A tyrosine on a helix near the target's N-terminus is the landmark of this site, offering a binder both an aromatic ring and a hydrogen-bonding hydroxyl. Beside it lies a hydrophobic patch edged with charged side chains. The target is a DUF3408 domain-containing protein from Bacteroidota, possibly just one domain of it.

Target sequence: MSHKQRQESLESYQEAFLLPHKIIDRKATYLSRSTWERLEFVVRRLGDYGANVSSFLECIALRHLEEYSEDIERWRKL

The starting design is a three-helix minibinder of 71 residues: SPSEKEFQEVIEKAEKDFKQLFRSGGTLEELLELMKKYVKYVMDKGYSADQVFEVYVVFTVLIAESFIEDN

The predicted pose of the binder on its target:
Amino acid sequence: MSHKQRQESLESYQEAFLLPHKIIDRKATYLSRSTWERLEFVVRRLGDYGANVSSFLECIALRHLEEYSEDIERWRKL
Amino acid sequence: SPSEKEFQEVIEKAEKDFKQLFRSGGTLEELLELMKKYVKYVMDKGYSADQVFEVYVVFTVLIAESFIEDN
Repeated sequence: MSHKQRQESLESYQEAFLLPHKIIDRKATYLSRSTWERLEFVVRRLGDYGANVSSFLECIALRHLEEYSEDIERWRKL
Repeated sequence: SPSEKEFQEVIEKAEKDFKQLFRSGGTLEELLELMKKYVKYVMDKGYSADQVFEVYVVFTVLIAESFIEDN
């Protein structure tokens, strides 16, 4: 991968997952300690635009649900 | 339904496979394809929606870690 392509991929990742994201009507959930620490590490190193662990996880969840929405619907019908 | 122990073994294997592919010079496309294979595998095996999401989270984090390591 070229340096330019890598930089564009990094910026795209940061825009997708690591911008500030205010969560309305929050619900608590639990992660393993190791997963939480890895998310926090990514936020520390790549989250210069104001992400925190909660906003990062929210963005990941939203993208996952959108990307796999058809697979999830097919799975439920079984 | 699959046990939590079986799921943790899947996670460990997924991380090992990702790191091995990355270290051997795997392209971003190859790494994304590996993620798709594991997410679909976990879906098809009857793991919970939370567990399927966890696989997606693990790979998303592994991708970010690869950007950090290449700096």

All structures and outcomes here are computed, and none has been confirmed by experiment.

At the start, binder helix 3 runs along the site, from F53 against target I60 and H64 to D70 beside target R6. Helix 2 covers target Y68, D71 and W75. Each round modifies the incumbent, the best design so far, and is judged against it.

Round 1, V52I/A64S/I68M/N71H, gives a large predicted loss. In the incumbent, V52 rests on target W75, A64 on Y13 and V42, and I68 on F41, R45 and L46, while N71 hydrogen-bonds to R6. Serine may sit poorly in that snug, largely apolar spot, but the variant cannot be placed reliably and no single change can be blamed.

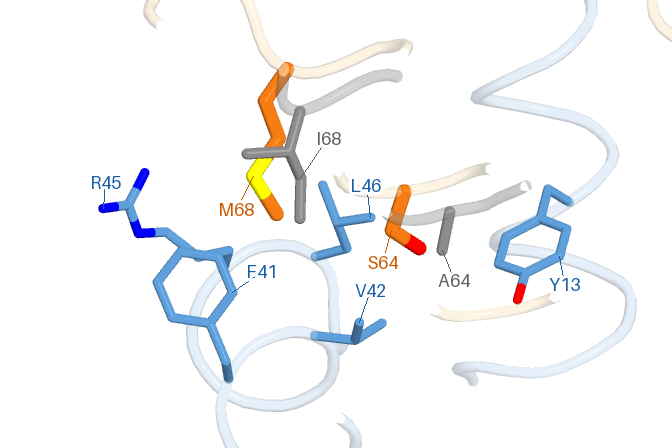
I68M and A64S with target Y13, F41, V42, R45 and L46, showing old side chains in gray, new ones in orange and target residues in blue. Each close-up shows one of several predicted models, with close polar atoms joined by dashes; some don't hold up in repeat predictions, and the text doesn't count them.

Round 2 tries E15K/F53I/Y56F/N71E, and predicted affinity decreases sharply. The changes reverse a charge paired with target R38, remove a ring lying on target L57, I60, A61 and H64, and delete the hydroxyl that bonds to target E67. Any of these could hurt, and no trustworthy model of the complex emerges to separate them.

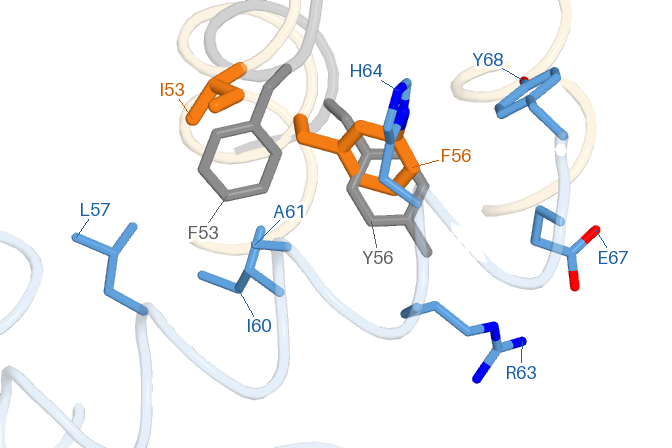
Y56F and F53I with target L57, I60, A61, H64, E67 and Y68.

In round 3, K40R leaves predicted affinity about level, so lysine stays. On helix 2, it leans on target Y68 and forms a salt bridge with D71, whereas arginine only grazes D71. Those contacts apparently contribute little.

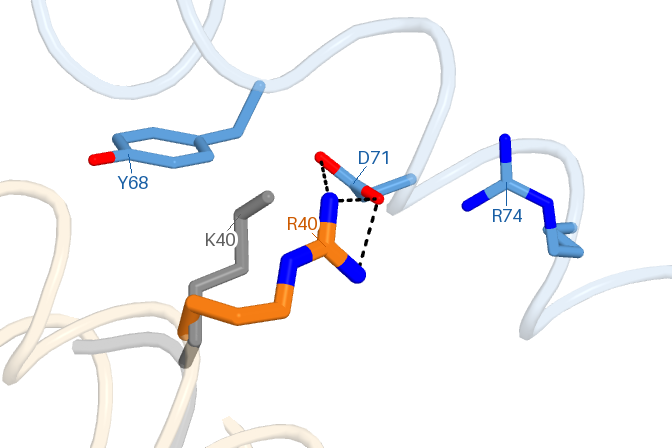
K40R with target Y68, D71 and R74.

Round 4, D70N, makes no appreciable difference in silico and is not kept. Near the end of helix 3, the salt bridge to target R6 becomes a backbone hydrogen bond, and binder V52 comes off target W75. A neutral polar contact seems adequate here.

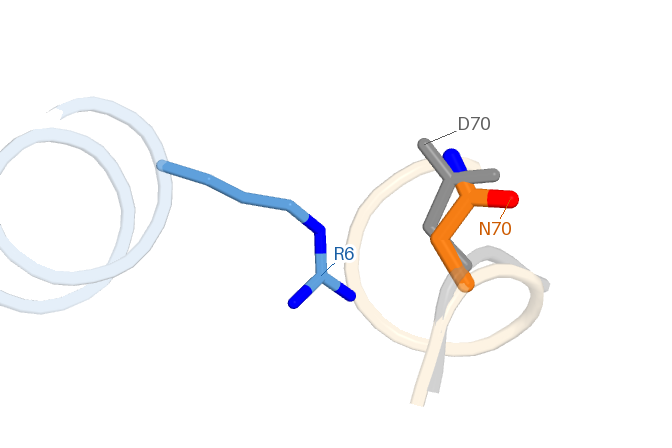
D70N with target R6.

Round 5 brings M43L/S48I/V52F/N71I, which underperforms in silico. The incumbent's M43 lies across target Y68, D71 and W75, with binder V52 and, marginally, S48 also meeting W75. A branched leucine and a bulky phenylalanine might crowd that corner, though the variant's placement is too uncertain to tell.

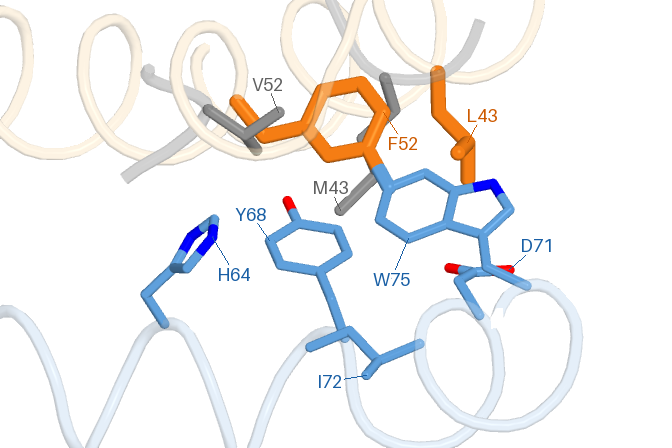
M43L and V52F with target H64, Y68, D71, I72 and W75.

Round 6, F53I/E65D, is expected to reduce affinity greatly. Isoleucine lacks the flat face that F53 presents to the target's hydrophobic patch, and aspartate has less reach than the glutamate paired with target R38. Both are plausible causes, but there is no dependable bound structure in which to check them.

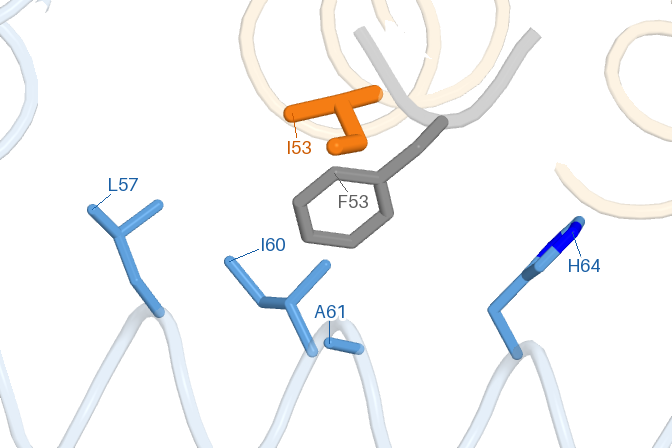
F53I with target L57, I60, A61 and H64.

With Y47M in round 7, the prediction is essentially unchanged, and so is the incumbent. Either side chain at this binder loop position merely brushes target W75, so there is probably little to gain or lose.

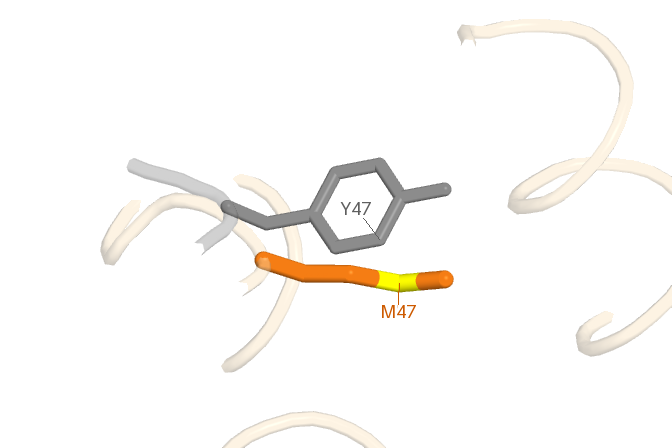
Y47M, with no target residue near enough to be drawn.

Round 8, V39P, ties with the incumbent in silico and is set aside. Proline usually strains a helix, yet here it keeps valine's contact with target Y68. Binder K36 picks up target E67 and Y68, binder Y56 loses its hydrogen bond to E67, and binder F67 trades target Y13 for M1. These shifts may roughly cancel.

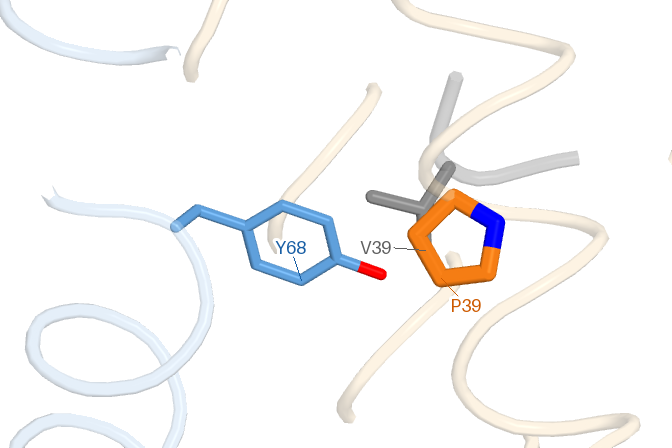
V39P with target Y68.

Round 9 combines E15W/M43V/E65Y/D70W for a predicted loss. Aromatics replace the acids that pair with target R38 and R6, and valine shortens the side chain spanning target Y68 to W75. Giving up so much charge complementarity is a reasonable suspect, although the variant settles into no convincing binding mode.

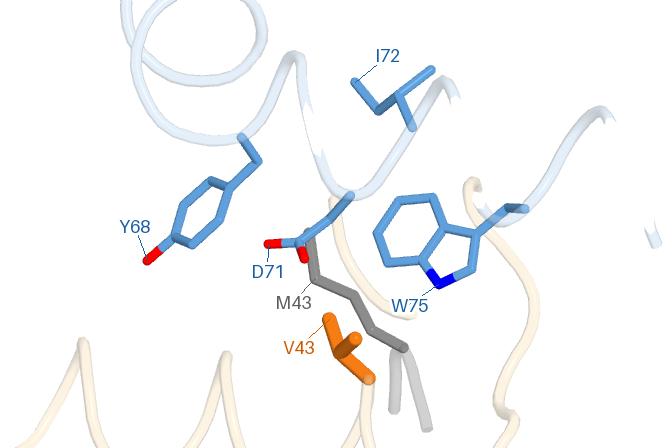
M43V with target Y68, D71, I72 and W75.

Round 10, M35R, outperforms the starting design in silico and becomes the incumbent. The methionine on helix 2 has no consistent contact with the target, while arginine reaches target E67 and forms a salt bridge. As the only change, it earns the credit, most likely because an idle position now supplies a complementary charge.

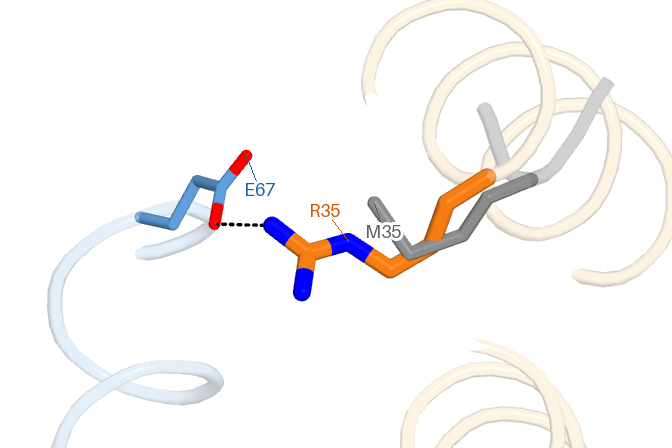
M35R with target E67.

Round 11 adds K36Q/A64I/I68L/D70R, and predicted affinity decreases. Binder I64 reaches target Q14, F17 and F56 but leaves V42, L68 gives up target F41, and R70 puts a positive charge beside target R6. The whole binder shifts, gaining contacts from helix 2 to target Y13 but losing the salt bridge from E65 to target R38 and backbone hydrogen bonds to Y13 and R6. Bulk at position 64 may displace helix 3, though charge repulsion could also contribute.

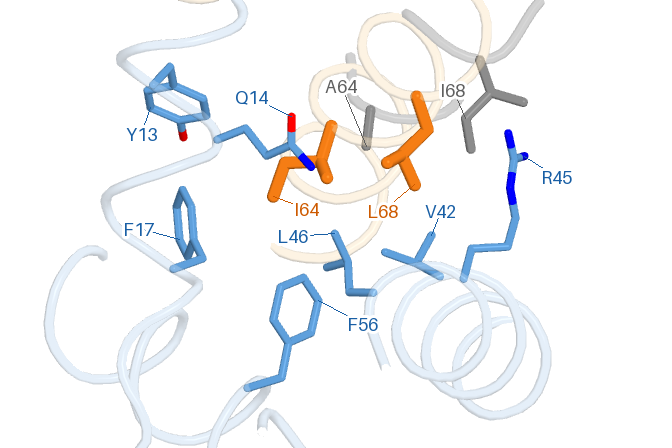
I68L and A64I with target Y13, Q14, F17, V42, R45, L46 and F56.

Round 12 is F53A alone, and the predicted loss is large. The phenyl ring covers target L57, I60, A61 and H64, whereas alanine hardly reaches even H64. New contacts elsewhere, with target W75 and V42, do not compensate. This points to F53 as a hydrophobic anchor, consistent with the steep predicted losses of both variants containing F53I.

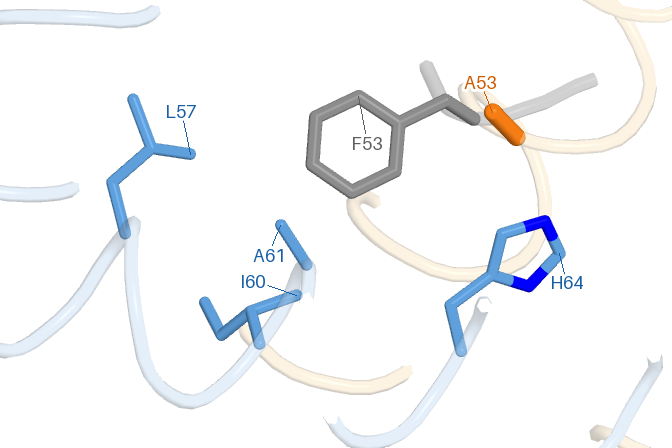
F53A with target L57, I60, A61 and H64.

In round 13, E65Q underperforms in silico. Glutamine has nearly the shape of glutamate and still hydrogen-bonds to target R38, but the salt bridge is gone, as is the backbone hydrogen bond between binder F67 and target R6. The charge itself appears to matter. E65Y, which removes it, and E65D, which shortens its reach, fit that reading, though neither is tested alone.

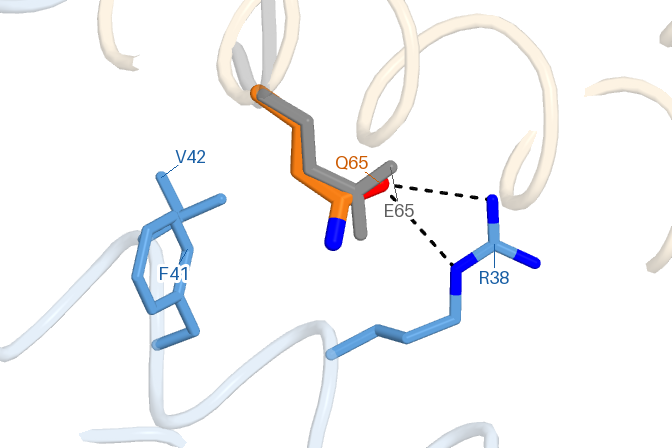
E65Q with target R38, F41 and V42.

Round 14, K36H/A64G, is expected to enhance affinity, and both changes join M35R in the incumbent. Where lysine only skims target Y68, histidine lies against it and adds a hydrogen bond. Glycine gives up alanine's packing with target Y13 and V42 and makes a backbone hydrogen bond to Y13, perhaps because helix 3 can approach more closely. Either change, or both, could account for the improvement.

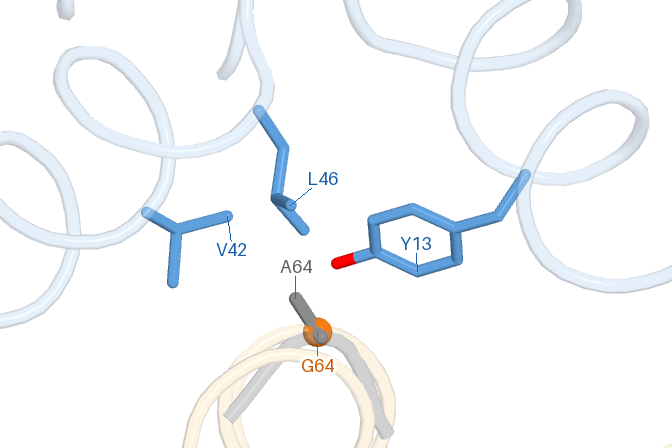
A64G with target Y13, V42 and L46.

Round 15 tests F22H/V61P, and predicted affinity falls steeply. In the incumbent, F22 on helix 1 is at the fringe of target R6, while V61 sits against target R38 and L39. Proline in the middle of the main binding helix may distort it, but that is conjecture with paired changes and no reliable structure for the complex.

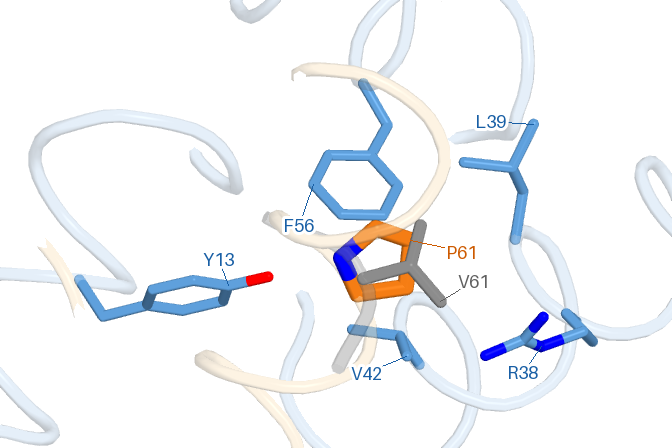
V61P laid onto the earlier design's pose, with target Y13, R38, L39, V42 and F56.

Round 16, V52P/Y56S/T60V/V61I, yields a predicted gain, and all four changes are carried forward. Binder Y56 spreads over target I60, R63, H64, E67 and Y68 and hydrogen-bonds to E67, whereas serine confines itself to packing and hydrogen-bonding with H64. V60 keeps threonine's contacts with target Y13, F17 and I60 and adds F56, and swapping a hydroxyl for a methyl plausibly suits that apolar patch.

Binder I61 meets target R38 and L39 as valine does, and position 52 stays at the margin of target H64. Elsewhere, binder L28 settles onto target S9, S12 and Y13, while binder E15 loses its salt bridge to R38. The benefit cannot be assigned to any one change.

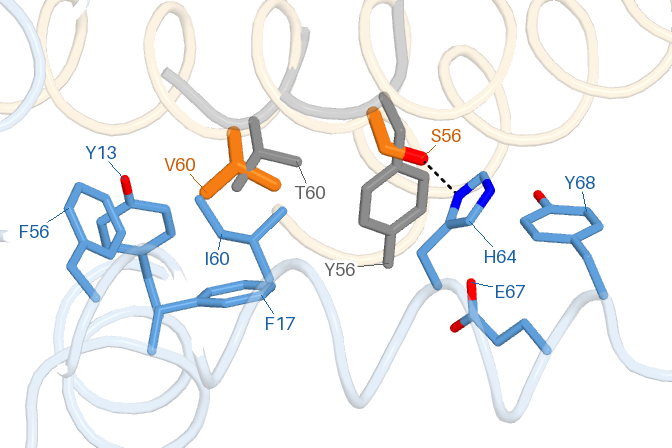
T60V and Y56S with target Y13, F17, F56, I60, H64, E67 and Y68.

The best design overall is therefore M35R/K36H/V52P/Y56S/T60V/V61I/A64G. It far outperforms the start in silico, and its interface is modelled with confidence.

Final sequence: SPSEKEFQEVIEKAEKDFKQLFRSGGTLEELLELRHKYVKYVMDKGYSADQPFEVSVVFVILIGESFIEDN

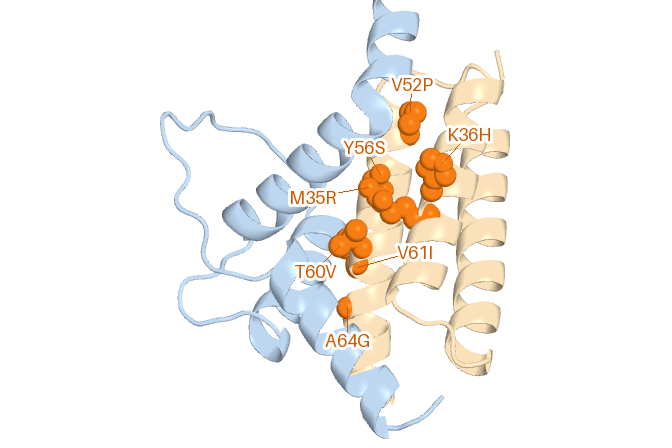
The final complex, with the target in pale blue, the binder in pale orange and side chains that differ from the start as orange spheres.

For this target, the predictions favor a mostly hydrophobic helix laid along the site, with charged partners at its edges. The firmest evidence supports a large aromatic at binder position 53 against target L57, I60, A61 and H64, a glutamate at 65 for target R38, and an arginine at 35 for target E67. Binder F67 and I68 extend the packing over target L10, Y13, F41 and L46.

Grouped changes more tentatively favor histidine at binder position 36 against target Y68, serine at 56 by target H64, branched apolar residues at 60 and 61, and glycine at 64 next to target Y13. Binder positions 39, 40, 47 and 70 each tolerate the single change tried there. The predictions argue against shrinking F53 or neutralizing E65 and, less certainly, against bulk at 64, proline at 61 or a positive charge facing target R6.